# Reading a nanobody interface on a Rieske protein

The target, a Rieske (2Fe-2S) protein from Gemmatimonadota: MSAGDTATAADFTPVAGLRASDLADGQLLQGRHANGTALCIGRHQGALFAVKDSCPHAEFPLSEGSLYPDGELECCWHGARFACRTGKVLRGPAETDLVRFDVEERDGTIWVRRAR

The starting binder, a 126-residue nanobody: QVQLVESGGGSVQAGGSLRLSCAASGNTSSIDILGWFRQAPGKEREGVAALITSTGSTYYADSVKGRFTVSLDNAKNTVYLQMNSLKPEDTALYYCAAILPRLPGEPAEGPRFNYWGQGTQVTVSA

Structure prediction before any mutation:
């Protein structure tokens, strides 16, 4: 839960293009937000996460990158690294955090909401 | 597997143009991304331009936006890099590289660009 006072089930929208069962632990796949935004969606230690599928350095899709066992998400273009759950930048050349989404799994469907 | 062969490098004066080609062979229908990298002496290799084969989406380094264009000829399995308004700073060895999709269920661990050409030299004189 983010700040608790802002999270509701009504704000979540379903992801198009993939199901929760498509994501084994350690995988990354691209999904689509209801508004058309590409999402990088992954599973780390059993939990789903979702970020905007665009590295802030050069916009390369993060879903084509790597997810390491310690939860570091790496863009394959120039090697920027981020914490997959918080979106926080950990290694350049990127200098800003990822746009993160709250994620829920509902009956095999992935639901997301822009994190605050 | 996949083999990549670059061509079209050469010497050009600043402001000139060159077109690089990268011919792909082997299991080419499996290629997810084709990209161009470059490495100048004493510098790290950097991504220059890339194309996602399924969508046609393209990506560029800031230093080449507006000057370089990547494109794909599916019939020839060839990716091109059109380089216009060349600068001495563009002098480098240019490599073609490819990403194949991961298998279903395969963890997204490890480096992604695993297939590389031998490179073609571009030299831009002032």
């Amino acid at each position: 839960m983010s700040a608790g006072d802002t999270a509701t089930a009504a704000d979540f929208t379903p992801v198009a293009g993939l199901r929760a069962s498509d994501l084994a632990d350690g995988q990354l796949l691209q999904g689509r937000h209801a508004n058309g935004t590409a999402l990088c969606i992954g599973r780390h230690q059993g939990a789903l996460f979702a970020v905007k599928d665009s590295c802030p350095h050069a916009e390369f899709p993060l879903s084509e990158g790597s997810l390491y066992p310690d939860g570091e998400l790496e863009c394959c273009w120039h090697g920027a690294r981020f914490a997959c759950r918080t979106g926080k930048v950990l290694r350049g050349p990127a200098e800003t955090d990822l746009v993160r989404f709250d994620v829920e799994e509902r009956d095999g469907t992935i639901w997301v909401r822009r994190a605050r | 597997q996949v083999q990549l062969v670059e061509s079209g490098g050469g010497s050009v004066q600043a402001g000139g143009s060159l077109r690089l080609s990268c011919a792909a062979s082997g299991n080419t229908s499996s290629i997810d991304i084709l990209g161009w990298f470059r490495q100048a002496p004493g510098k790290e290799r950097e991504g220059v331009a890339a194309l996602i084969t399924s969508t046609g989406s393209t990506y560029y380094a800031d230093s080449v936006k507006g000057r370089f264009t990547v494109s794909l000829d599916n019939a020839k399995n060839t990716v091109y890099l059109q380089m216009n308004s060349l600068k001495p700073e563009d002098t480098a060895l240019y490599y073609c590289a490819a990403i194949l999709p991961r298998l279903p269920g395969e963890p997204a661990e490890g480096p992604r660009f695993n297939y590389w050409g031998q490179g073609t030299q571009v030299t831009v004189s002032a």

The site spans target G26 to L28, A58 to P69, and C76 to H78, including exposed aromatics and the acidic E59 and E64. Numbering is sequential along each chain, without an antibody scheme.

All structures and outcomes here come from a model, not an experiment. Each candidate changes the reference, the best binder so far, and is compared with it.

## CDR3 along the target backbone

Would R to H at position 102, with G to T at 105, bind less well than the reference?

Prediction: yes, less well. In CDR3, R102 hydrogen-bonds to the backbone of target G65, and G105 grazes target Q27. Neither replacement holds a steady contact. Histidine may lack the reach, though either change could be responsible.

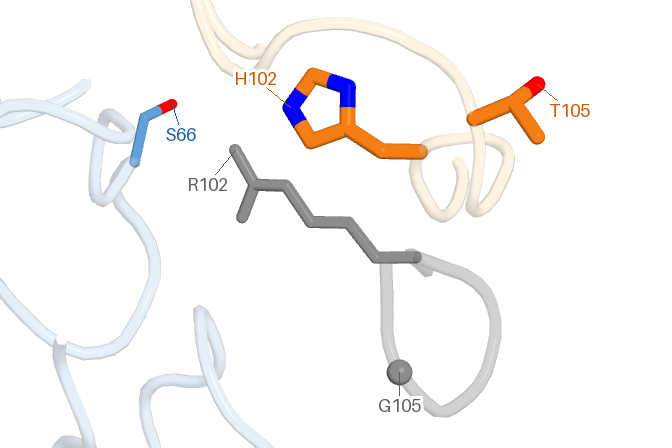
R to H at 102 and G to T at 105 near target S66, with the old binder laid onto the new pose (old side chains gray, new orange, target blue). Here and below, any dashes link polar atoms that lie close in one sampled model; the text counts only contacts that most of the models share.

Before we order L to T at position 103 with R to Y at 112, does the pair hurt binding?

Prediction: yes, badly. Position 103 has no steady contact either way. R112 offers target E64 a salt bridge and a backbone hydrogen bond, and lies against target G65 and C76. Neutral tyrosine keeps only C76, making the lost charge pairing a likely cause.

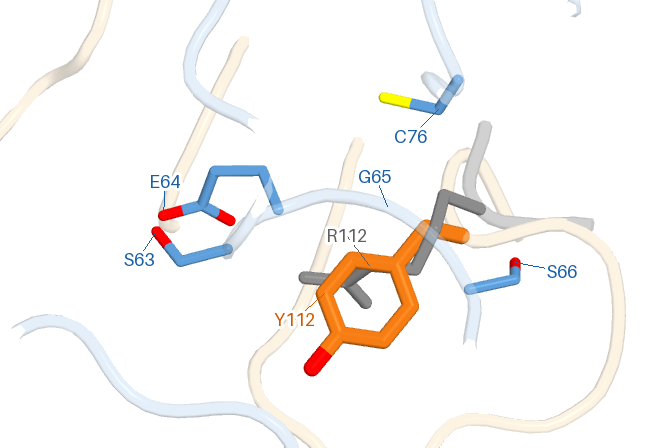
R to Y at 112, with target S63 to S66 and C76.

## The patch around target F60

Is binding enhanced by I to V at position 33 with A to I at 50?

Prediction: no, diminished. In CDR1, I33 touches target F60 and E64, while the shorter valine reaches only F60. In CDR2, I50 meets target F60 and W77 just as alanine does, so its bulk adds no partner. Binder Y59 gains target W77 as binder F113 loses it.

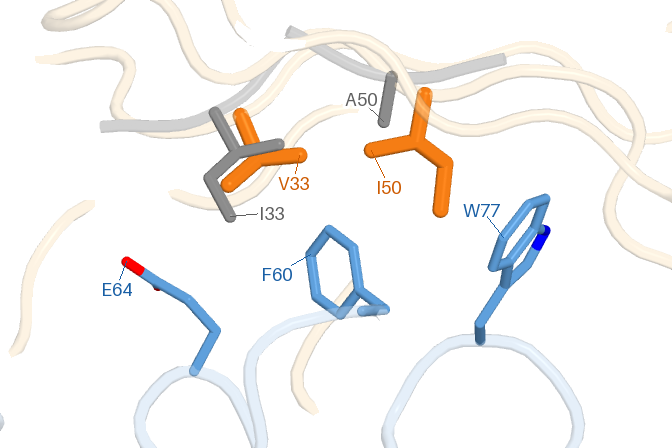
I to V at 33 and A to I at 50, with target F60, E64 and W77.

Would Y to M at position 59, with G to I at 110, weaken binding?

Prediction: yes, it weakens. The broad ring of Y59, in CDR2, covers target E59, F60 and P61, whereas methionine retains only F60. In CDR3, I110 preserves glycine's backbone hydrogen bond to target S66. Binder I52 and F113 pick up target P61 and F60 respectively, apparently without compensating.

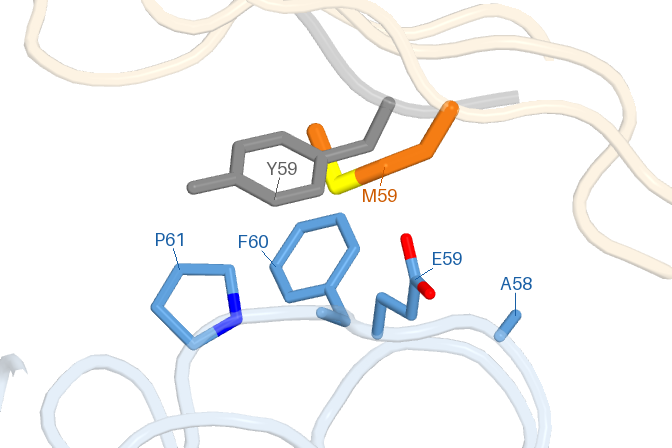
Y to M at 59, with target A58 to P61.

Does Y to I at position 59, with E to W at 109, hurt binding?

Prediction: yes, it suffers. Binder I59 likewise retains only target F60. In CDR3, W109 keeps glutamate's contacts with target Y68 and P69 and adds a hydrogen bond to the target's L67 backbone. The missing tyrosine ring is the common suspect, though neither candidate isolates it.

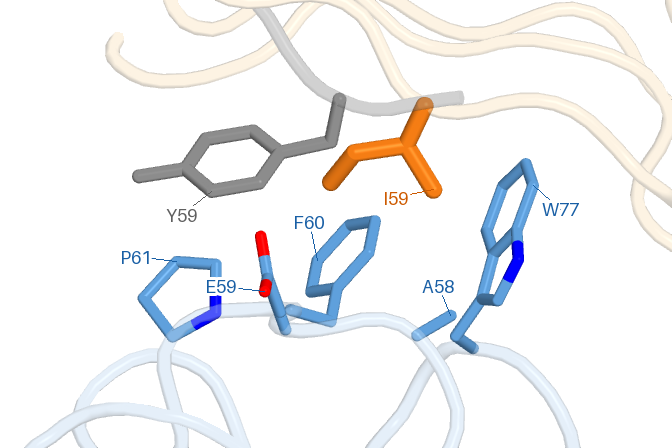
Y to I at 59, with target A58 to P61 and W77.

## CDR3 near target E64 and C76

Is binding enhanced by R to F at position 112 alone?

Prediction: no, greatly diminished. The model finds no reliable way to seat this binder, so its contacts cannot be read. Phenylalanine can supply neither arginine's salt bridge nor its side-chain hydrogen bonding to target E64. Together with the tyrosine result, this suggests that ring packing cannot replace a positive charge here.

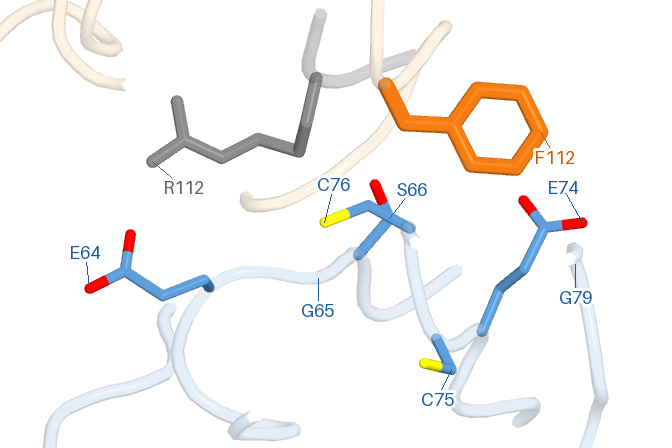
R to F at 112, with target E64 to S66, E74 to C76, and G79.

Would I to L at position 99, with R to E at 102, bind less well?

Prediction: yes, far less well, and with no trustworthy pose. In the reference, CDR3's I99 only brushes target E64 and C76. Glutamate at 102 cannot donate arginine's hydrogen bond to target G65 and may repel target E64, but the leucine could also contribute.

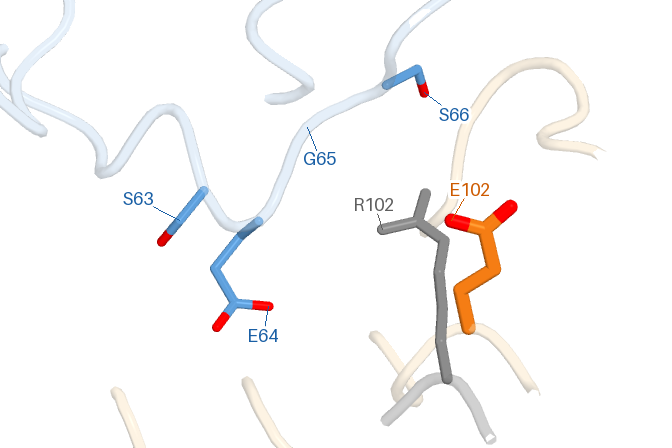
R to E at 102, laid onto the earlier pose, with target S63 to S66.

Before we order L to I at position 103, does it hurt binding?

Prediction: no, it is essentially neutral. Neither side chain steadily touches the target, and exchanging similar hydrophobic groups away from the contact surface plausibly matters little. The reference keeps leucine.

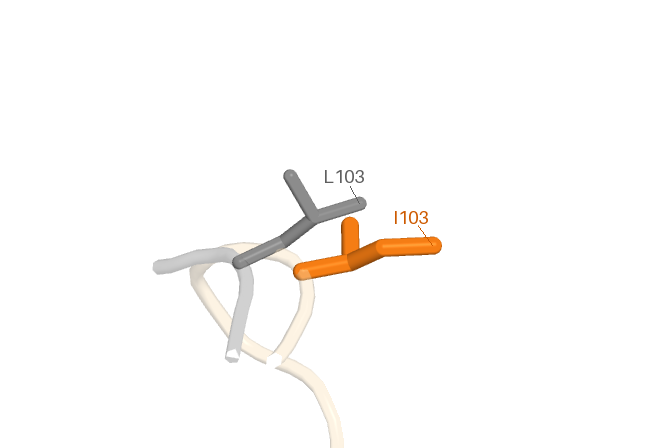
L to I at 103, with no target residue close enough to draw.

Is binding enhanced by F to I at position 113?

Prediction: no, diminished. The F113 ring rests against target C76 and W77, while isoleucine merely grazes C76. Binder framework residues E46 and G47 gain contacts with target H78 and W77 respectively, yet these seem a poor exchange for the aromatic packing.

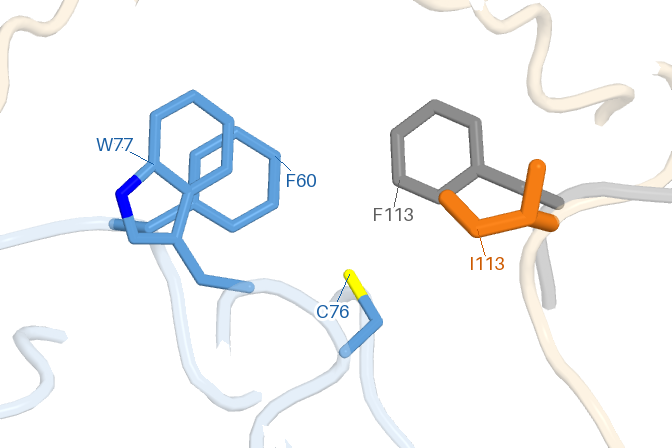
F to I at 113, with target F60, C76 and W77.

## The neighborhood of target W77

Would D to A at position 32, with A to E at 50, weaken binding?

Prediction: yes, severely, and no dependable pose emerges. Removing CDR1's D32 should relieve repulsion from target E64. However, binder A50 sits against target F60 and W77, where burying a charge is probably costly. The effect of A32 alone remains unknown.

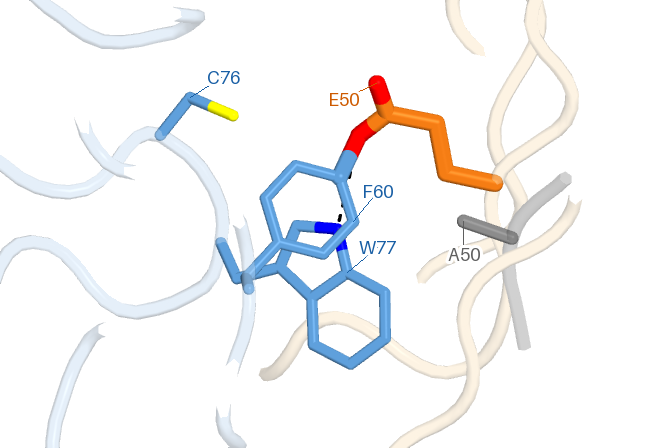
A to E at 50, with target F60, C76 and W77.

Does R to K at position 102, with F to K at 113, hurt binding?

Prediction: yes, it suffers. Neither lysine makes a steady contact, so the hydrogen bond to target G65 and the ring packing on target C76 and W77 disappear. Binder A108 also loses its backbone pairing with target G26. Positive charge alone seems insufficient to reproduce the R102 contact.

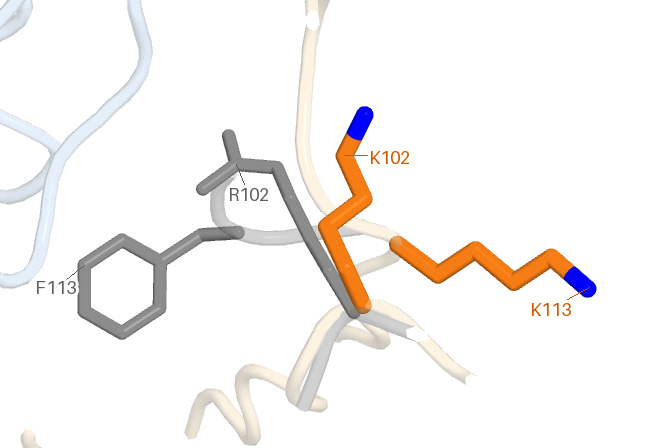
R to K at 102 and F to K at 113, with the old binder laid onto the new pose and no target residue close enough to draw.

## Around target E64 to P69

Is binding enhanced by E to I at position 109 with N to Q at 114?

Prediction: yes, enhanced, and this candidate becomes the reference. Binder E109 lies against target Y68 and P69, while I109 touches only Y68. Position 114, also in CDR3, has no steady contact before or after. The contacts do not explain the gain. Shedding a negative charge near an acidic site may help, but neither change is isolated.

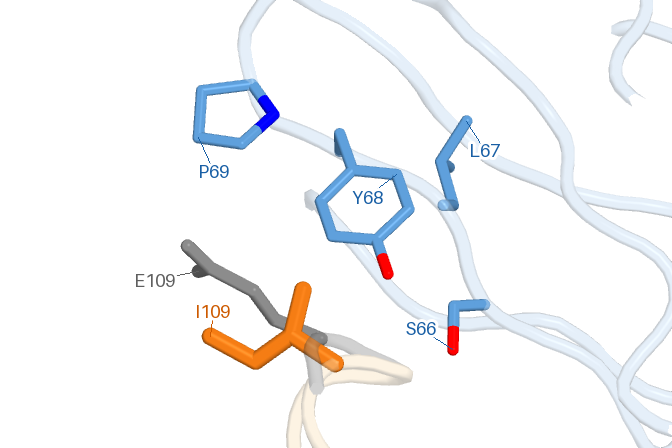
E to I at 109, with target S66 to P69.

Would I to L at position 33 bind less well than the new reference?

Prediction: yes, less well. Leucine keeps target F60 but loses target E64, as valine does. Since leucine and isoleucine are the same size, shape probably matters here.

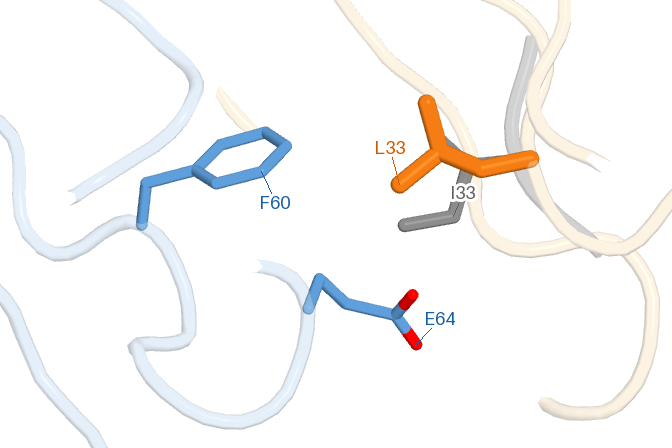
I to L at 33, with target F60 and E64.

Before we order Y to T at position 59 with G to K at 110, does the pair hurt binding?

Prediction: yes, badly. Binder T59 hydrogen-bonds to the backbone of target A58 and touches target F60 and W77, but gives up target E59 and P61. Binder K110 loses the backbone hydrogen bond to target S66 that both glycine and isoleucine make. Either loss could matter.

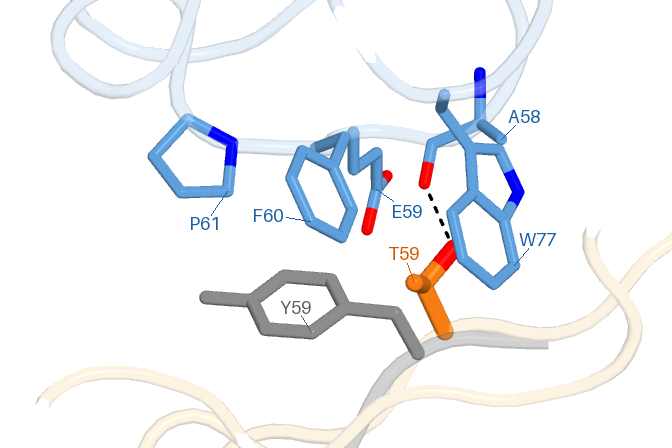
Y to T at 59, with target A58 to P61 and W77.

Is binding enhanced by P to R at position 111?

Prediction: yes, enhanced, and the change is kept. In CDR3, P111 has no steady contact. R111 forms a salt bridge with target E64, hydrogen-bonds to its backbone and lies against target G65. Its own backbone also bonds to target S66. Binder R112 relinquishes E64, while binder I52 and I99 gain target P61 and C76 respectively. The arginine's role has moved one position, apparently allowing a better fit.

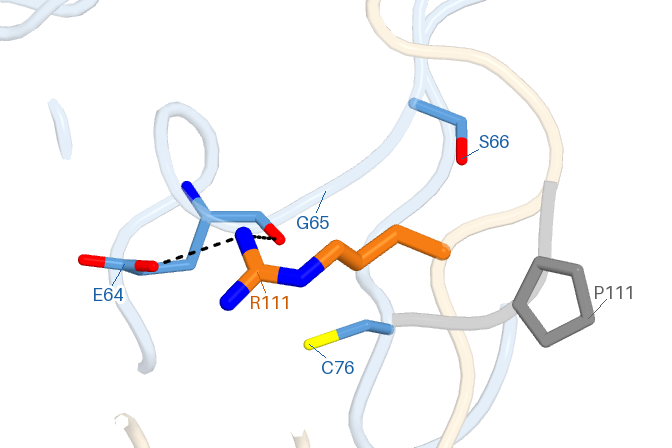
P to R at 111, with target E64 to S66 and C76.

## What this target wants

The best design carries E to I at 109, P to R at 111 and N to Q at 114. It is predicted to bind far better than the start, with a confidently modelled interface.

Its sequence: QVQLVESGGGSVQAGGSLRLSCAASGNTSSIDILGWFRQAPGKEREGVAALITSTGSTYYADSVKGRFTVSLDNAKNTVYLQMNSLKPEDTALYYCAAILPRLPGEPAIGRRFQYWGQGTQVTVSA

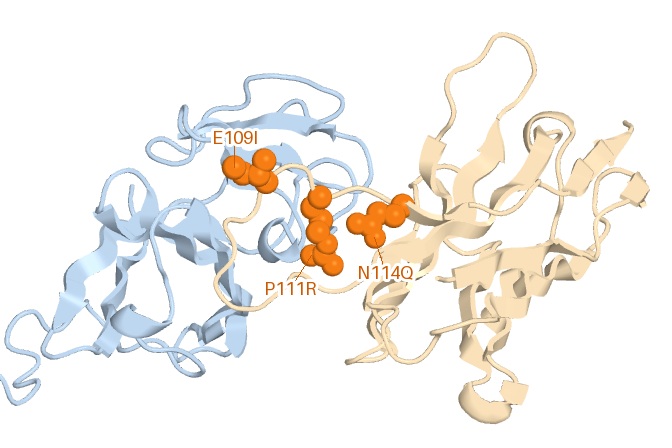
The final complex, target pale blue and binder pale orange, with side chains that differ from the start as orange spheres.

The predictions favor an arginine paired with target E64, supplied first by binder position 112 and finally by 111, with R102 bonding to the target backbone at S63 and G65. Around target F60 and W77, they favor the binder's aromatic Y59 and F113, branched I33 and small A50, supported by F37 and I52. Binder A108 and G110 contribute backbone hydrogen bonds, I109 rests on target Y68 and P69, and framework K65 pairs with target E59.

The predictions argue against trading away the rings at binder 59 and 113, reshaping I33, or removing the arginine that serves target E64. With less certainty, because the changes come in pairs, they also disfavor acids at binder 50 and 102 and lysine at 110.